The target is a YbgC/FadM family acyl-CoA thioesterase from Alphaproteobacteria.

Target sequence: MMNNRNDIPLDGWIDAETCAHIYPLKVQYEDTDAGGVVYHANYLSYAERARSAGFTLMDIDQRQRLSDGKAFVVAGVDIQYHKPARLGDVITVVTKTERMTGAQVILNQQVISADDINLATLIVKVVYATLDGRPIRLDMDVKNKILATMPPQNHDIHN

Starting minibinder sequence: SKAFEGLSEEDLAIARKLQEILAKAKKKSLMKAFLEYIFENADKITPELLEAMIEVYEEAKRAH

Modelled complex:
């Protein structure tokens, strides 16, 4: 029995072994087509929800930054679809930081079934920018929070 | 453990039931059992209870 069909009551957690952010969700009817298969576009929405939850977990205040005229924006997504998720599936979005540059965070996000099968893989380029689209450098607060919670797997040092 | 300190009796019962479920699960099924239990109890999970449930899950991983 499910009391909160479309809501996730938690921001996820950091896996102690991999330092990846784990965001659980359950596939809802609204996510699927008539055949009960998750519409391809909704994988992007799952990934976005996971990124937002991760920022909250890291105490990166996106609302305050937006009021200052600055936002994290998606500049590109590369997605590969491996296997379908279906209505009622319990899945996770597993997010790892691949690297940070002066103004960018490159994320690897995998949508994983409860049986540990990779359903989709995304590479997401997130850019810190002004509202009119001008890239700005990641401040030390953001960098330090990412390094403390989701350090890059390869430890890509920005120069 | 420290994660169980301060939990209500209801929250302790939820965490202990999870512990029992995961002890019976096979290693490859631990995440599935954990996630299913989270969603069965989603309306009851506070941040403090979630911390305890995550610790139960991590301990089960170490034990398997």

All structures and binding outcomes here are computational estimates, and none has been measured.

The binder's Glu40, in helix 2, makes no steady contact with the target, so what does p.Glu40Asp do?

Predicted affinity is essentially unchanged, and the starting design remains the incumbent, the best so far. Aspartate makes no steady contact either, and shortening an acidic side chain that the target hardly encounters probably matters little.

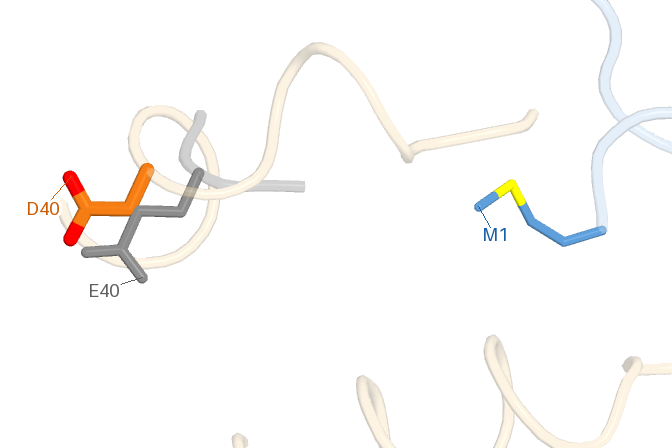
The binder's p.Glu40Asp is shown with target Met1, with the old side chain gray, the new one orange and target residues blue. Here and below, any dashes link polar atoms that lie close in one sampled model; a bond that most other predictions lack is treated as absent in the text.

In helix 3, the binder's Glu58 lies near the similarly charged target Asp15. How does p.Glu58Gln fare?

It makes no appreciable difference to predicted binding, and the incumbent stays. Glutamine removes the pairing of negative charges and hydrogen-bonds to the backbone of target Ile14. The contacts look more favorable, and they do not explain why no gain follows.

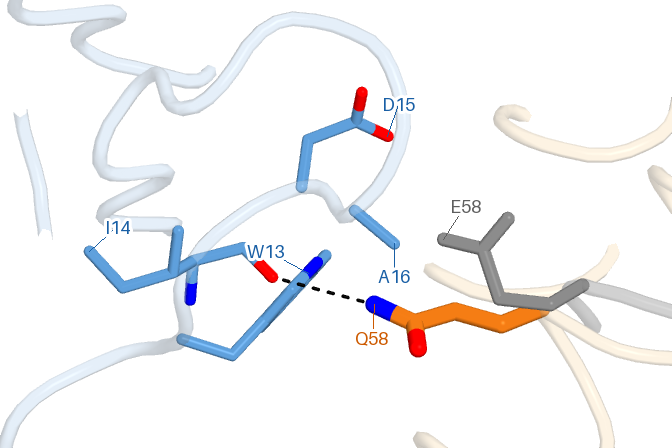
A close-up of p.Glu58Gln includes target Trp13, Ile14, Asp15 and Ala16.

What follows from p.Lys32Arg, where the binder's helix 2 lysine packs against target Ala114 and forms a salt bridge with Asp115?

This design is a better predicted binder and becomes the incumbent. Arginine keeps both interactions and adds a backbone-to-backbone hydrogen bond with Ala114. The pose shifts, bringing binder Leu35 against Ala114 and taking binder Met31 off target Trp13. Arginine's longer reach and broad charged end may suit this acidic loop, though the gain could also come from the repositioning.

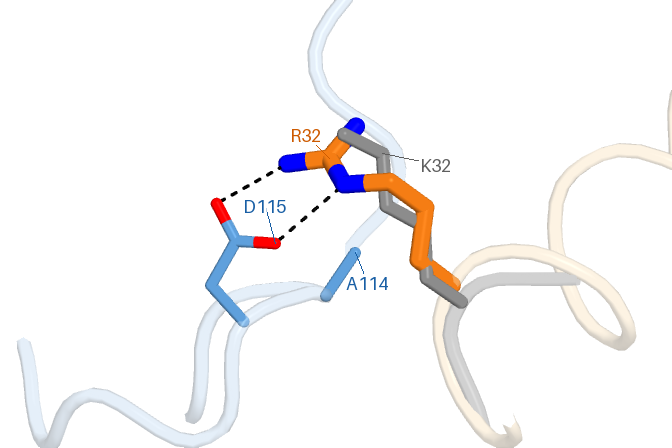
Target Ala114 and Asp115 appear beside the binder's p.Lys32Arg.

The binder's Leu35, also in helix 2, rests on target Val90, Thr92 and Ala114. What is the effect of p.Leu35Glu?

Predicted affinity is far lower, so leucine stays. No reliable binding arrangement emerges for this design. A likely reason is that glutamate pays heavily to shed its water against a largely nonpolar patch that offers no compensating charge.

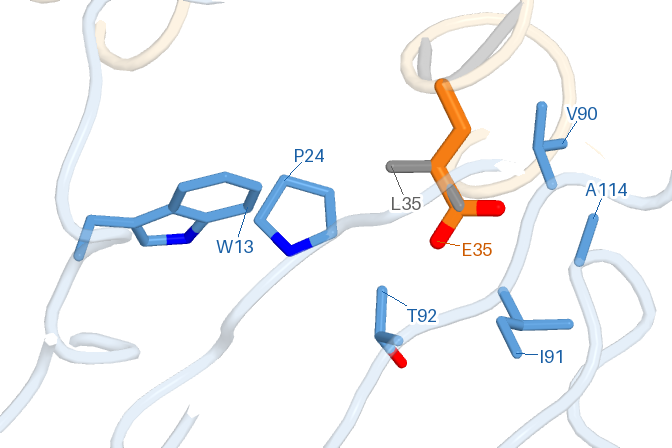
Overlaid on the incumbent's pose, p.Leu35Glu is shown with target Trp13, Pro24, Val90, Thr92 and Ala114.

How do p.Arg32Gln, p.Leu35Phe and p.Ile45Tyr work together? In the incumbent, Arg32 engages target Ala114 and Asp115, Leu35 sits on Val90, Thr92 and Ala114, and the loop residue Ile45 only grazes target Pro9.

The combination is predicted to weaken binding greatly and is dropped. The binder's placement becomes uncertain. Glutamine cannot form a salt bridge, and phenylalanine may crowd the leucine site, but the loss cannot be assigned to any one of the three substitutions.

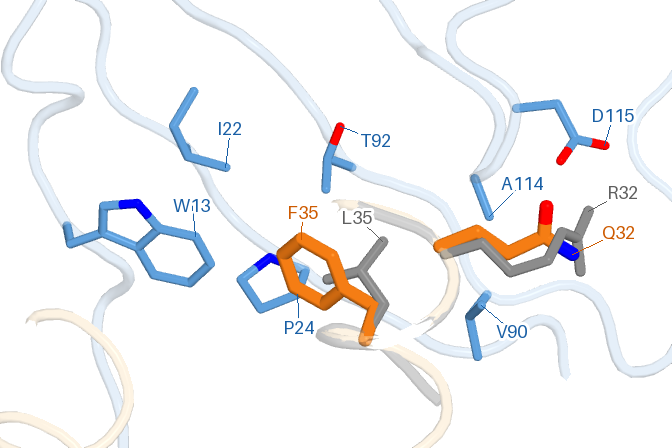
The substitutions p.Leu35Phe and p.Arg32Gln are overlaid on the incumbent's pose near target Pro24, Val90, Thr92, Ala114 and Asp115.

What happens with p.Ile54Arg, at a helix 3 position where the binder packs against target Trp13?

The substitution is expected to hurt badly, and the incumbent stands. The model settles on no dependable complex. Arginine can stack on tryptophan in some settings, but here a long, charged side chain probably fits poorly where a compact hydrophobic one meets the ring.

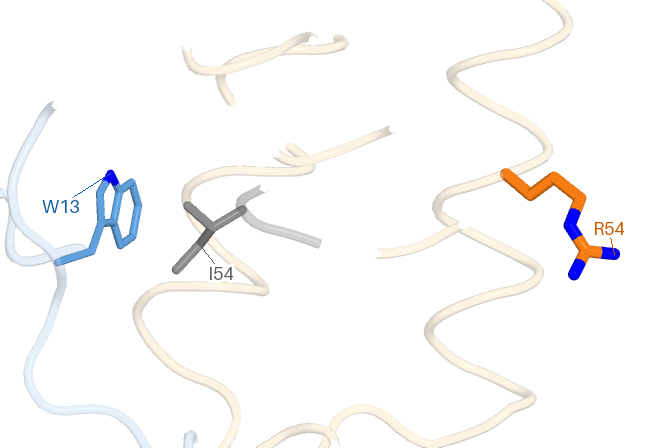
Target Trp13 is drawn with p.Ile54Arg, laid onto the incumbent's pose.

The binder's Arg32 packs and hydrogen-bonds with target Ala114 and pairs with Asp115. What does p.Arg32Phe do to the design?

It yields a much poorer predicted binder, so arginine is retained. There is no trustworthy pose from which to read new contacts. Phenylalanine offers packing surface but nothing to pair with Asp115, which suggests that the positive charge matters.

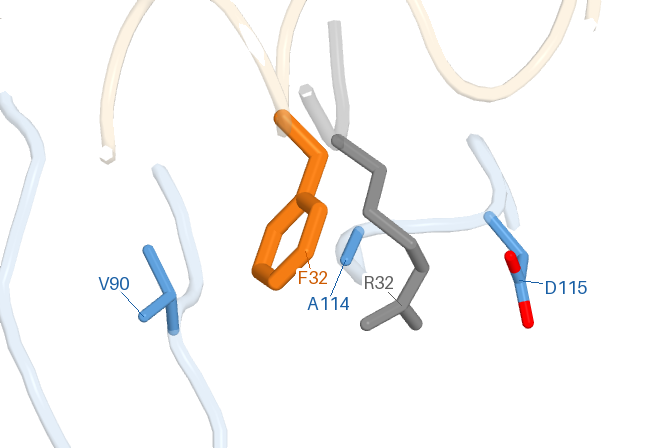
The binder's p.Arg32Phe appears with target Val90, Ala114 and Asp115.

In helix 3, the binder's Leu50 packs against target Leu10. What comes of p.Leu50Phe?

Predicted affinity is higher, and this design takes over as the incumbent. Phenylalanine keeps Leu10 and also reaches target Gly12 and Trp13. Its broad ring probably covers more of this surface, where glycine's lack of a side chain leaves room. Elsewhere, binder Met31 returns to Trp13 and binder Arg32 loses its backbone hydrogen bond with Ala114, so that bond appears dispensable.

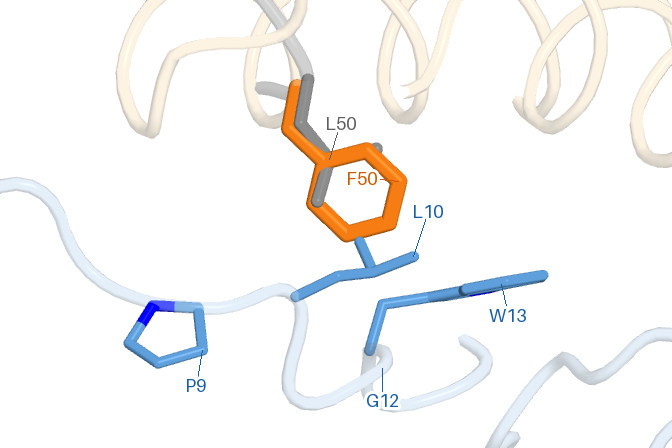
A close-up of p.Leu50Phe includes target Pro9, Leu10, Gly12 and Trp13.

With the binder's Glu58 still close to the negative charge of target Asp15, how does p.Glu58Asp compare?

It is predicted to weaken binding, and glutamate stays. Aspartate is also near Asp15, so the contacts alone do not account for the difference. The shorter side chain may hold its charge less comfortably, or aspartate's lower preference for helices may unsettle helix 3.

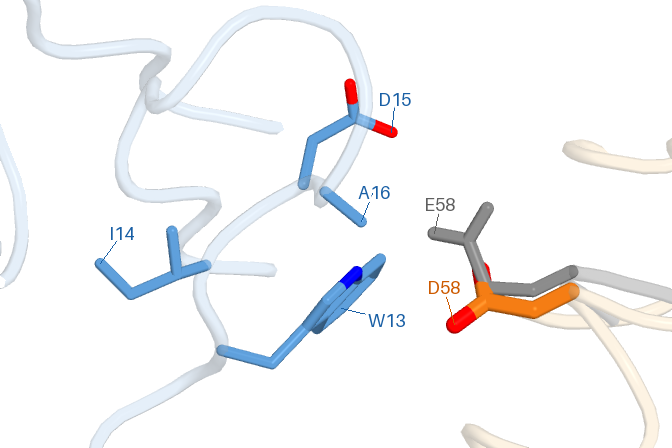
Target Trp13, Ile14, Asp15 and Ala16 are drawn with p.Glu58Asp.

The binder's Phe39, in helix 2, lies across target Pro24, Leu25, Lys26 and Val90. What is the result of p.Phe39Asp?

Predicted affinity is much lower, leaving the incumbent in place. The design finds no convincing position on the target. Although Lys26 might seem a partner for aspartate, a small charged group probably cannot replace the ring's broad packing across these strands.

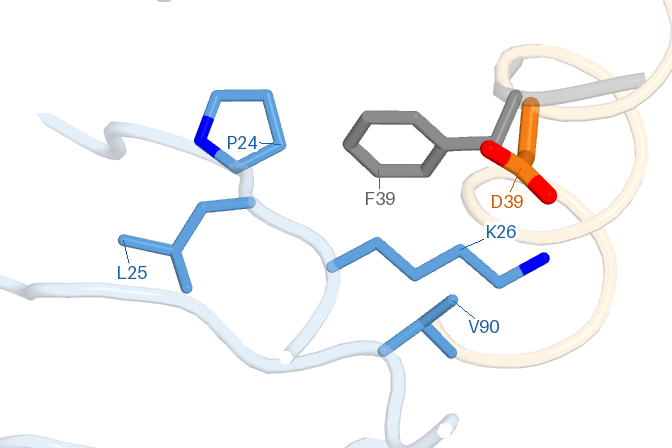
Laid onto the incumbent's pose, p.Phe39Asp is shown with target Pro24, Leu25, Lys26 and Val90.

What about p.Arg32Met, p.Ile54Val and p.Lys61Glu in one design? Beforehand, the binder's Arg32 contacts target Ala114 and Asp115, Ile54 packs on Trp13, and Lys61 in helix 3 forms a salt bridge with Asp15.

Together they are expected to hurt severely, and none is kept. No well-defined complex is predicted. Methionine removes the charge facing Asp115, while glutamate turns attraction to Asp15 into potential repulsion. Losing both salt bridges is a plausible cause, though this design cannot separate those effects from that of valine.

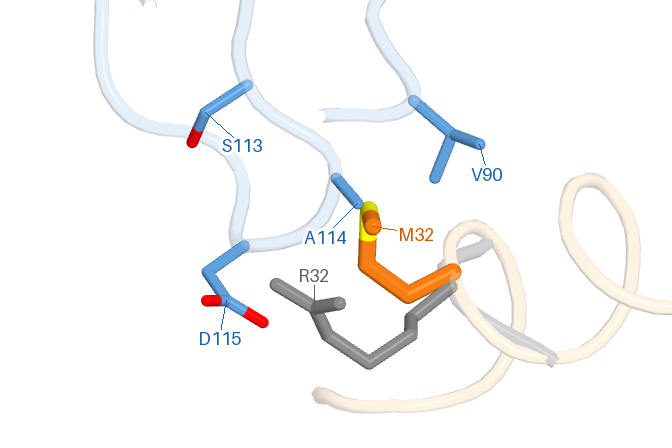
The substitution p.Arg32Met is overlaid on the incumbent's pose beside target Val90, Ser113, Ala114 and Asp115.

How does p.Phe39Ile fare, given the binder ring's contacts with target Pro24, Leu25, Lys26 and Val90?

This design is a far poorer predicted binder, and phenylalanine remains. Its docking is too uncertain to define contacts. Since isoleucine is nonpolar, hydrophobicity alone seems insufficient. Taken with the aspartate result, this suggests that the site needs the size and flat shape of an aromatic ring.

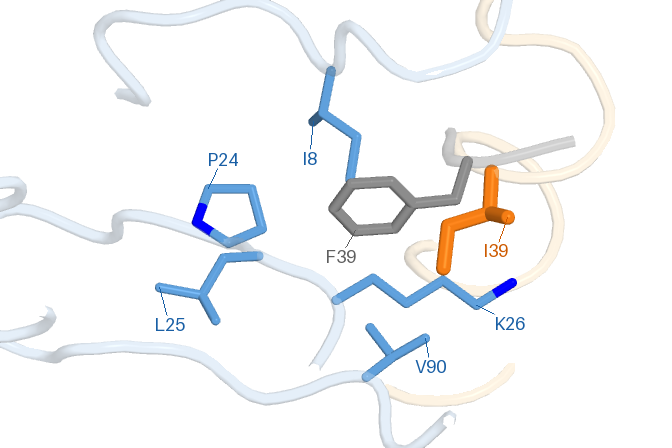
The binder's p.Phe39Ile appears with target Ile8, Pro24, Leu25, Lys26 and Val90.

The binder's Met31, in helix 2, packs against target Trp13. What does p.Met31Lys bring?

It is predicted to strengthen binding, making this design the incumbent. Lysine trades the Trp13 contact for packing and a hydrogen bond with target Thr92, a hydrogen bond to the Ser113 backbone, and a salt bridge with Asp116. It probably succeeds because its hydrocarbon stem can still pack while its charged tip finds several partners.

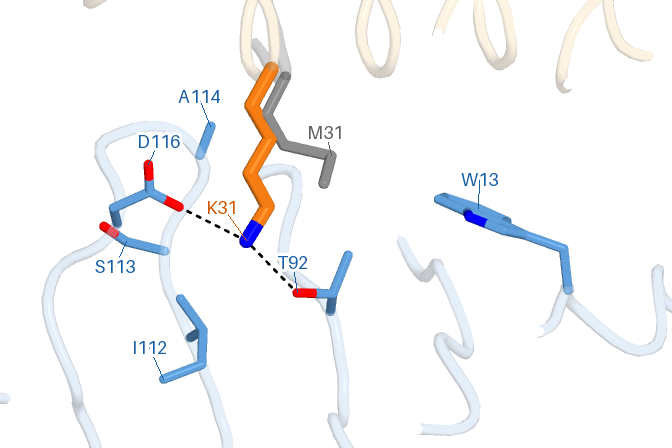
A close-up of p.Met31Lys includes target Trp13, Thr92, Ile112, Ser113, Ala114 and Asp116.

What is the joint effect of p.Ile38Leu, p.Ala42Gln and p.Ile54Val? In helix 2 of the binder, Ile38 barely reaches target Leu10 and Ala42 just brushes Asn4, while Ile54 in helix 3 packs on Trp13.

Predicted affinity is higher, and all three pass into the new incumbent. Leu38 packs against target Leu10 and Pro24, Gln42 has no lasting target contact, and Val54 stays on Trp13. Leucine's different branching may fill the space better, but no design tests it alone. Valine is evidently acceptable here, which points suspicion at the charge changes in the earlier design that contained it.

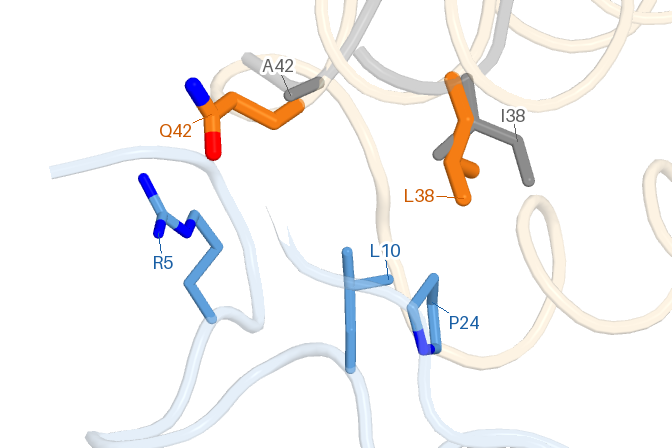
Target Arg5, Leu10 and Pro24 are drawn with p.Ala42Gln and p.Ile38Leu.

The binder's Leu35 still contacts target Val90, Thr92 and Ala114. What happens with p.Leu35Trp?

The substitution is expected to hurt greatly and is not kept. The prediction gives no credible bound arrangement. Tryptophan is probably too bulky for this spot. Together with the glutamate result, and consistent with the design containing Phe35, this suggests a site that selects for both moderate size and nonpolar character.

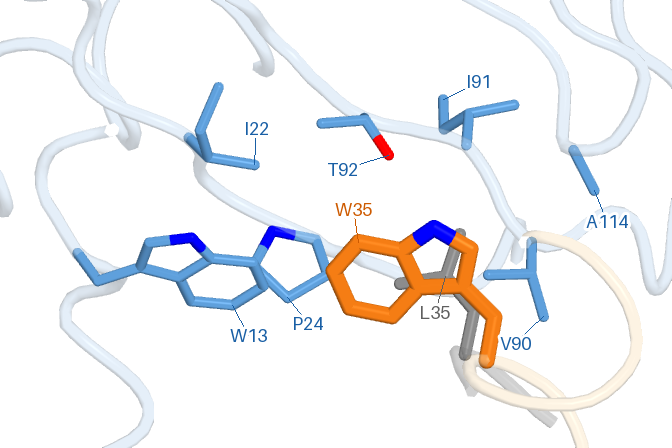
Overlaid on the incumbent's pose, p.Leu35Trp is shown with target Trp13, Ile22, Pro24, Val90, Thr92 and Ala114.

In helix 1, the binder's Lys24 has no steady target contact. How does p.Lys24Gly turn out?

Predicted binding is about the same, and the incumbent keeps its lysine. Glycine also stays clear of the target, which probably explains the indifference. Glycine does tend to destabilize helices, so this result is no assurance about the binder's own stability.

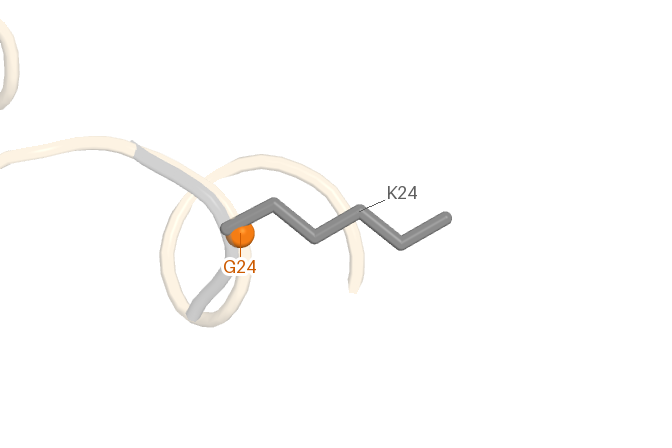
The binder's p.Lys24Gly is shown with no target residue near enough to draw.

What does p.Arg32Tyr do, with the binder's arginine packed on target Ala114 and paired with Asp115?

It is predicted to weaken binding sharply, so the incumbent holds. Tyrosine still packs on Ala114, but the salt bridge disappears, and neighboring binder Lys31 loses its hydrogen bond to the target's Ser113 backbone. As with phenylalanine, packing apparently cannot make up for the charge, even with a hydroxyl added.

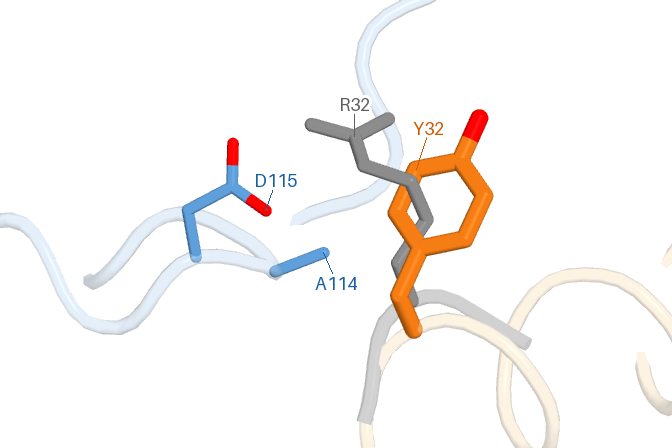
Target Ala114 and Asp115 appear beside p.Arg32Tyr.

The best design overall carries p.Met31Lys, p.Lys32Arg, p.Ile38Leu, p.Ala42Gln, p.Leu50Phe and p.Ile54Val. Its predicted affinity is far higher than that of the starting design, and its interface is modelled with confidence.

Final sequence: SKAFEGLSEEDLAIARKLQEILAKAKKKSLKRAFLEYLFENQDKITPELFEAMVEVYEEAKRAH

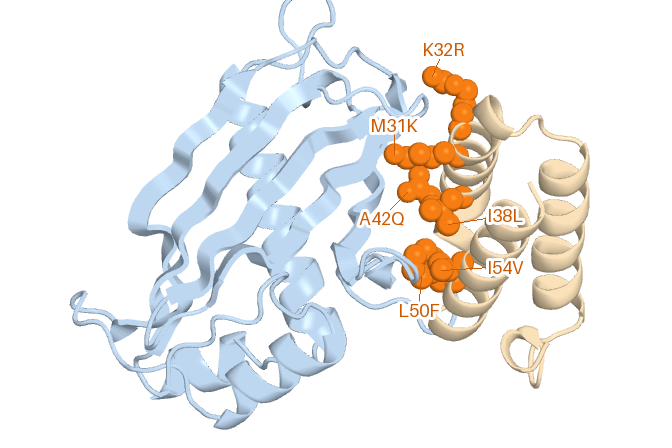
The whole final complex shows the target in pale blue and the binder in pale orange, with side chains that differ from the start as orange spheres.

The predictions favor a binder whose helices 2 and 3 present well-fitted nonpolar side chains, bordered by positive charges. On the target's strands, they favor the binder's Leu35 against Val90 and Thr92, extending to the loop residue Ala114, and its aromatic Phe39 across Pro24, Leu25, Lys26 and Val90. Around target Leu10 and Trp13, they favor phenylalanine at binder position 50 and a compact hydrophobic residue, isoleucine or valine, at 54. The binder's Leu38 and Ile45 also cover Leu10, and its Phe34 and Tyr57 meet Trp13, although their individual contributions are untested.

At the target's acidic loop, the predictions favor binder Lys31 for Asp116 and Arg32 for Asp115. Binder Lys61 pairs with target Asp15 and seems worth keeping, though it changes only alongside other substitutions. Binder positions 24 and 40 look indifferent to the changes tried, and 58 accepts glutamate or glutamine.

The predictions argue against an uncharged residue at binder position 32, an acidic or bulky one at 35, loss of the ring at 39, arginine at 54 and aspartate at 58. Added charge appears to help where it can reach a complementary partner without displacing essential nonpolar packing.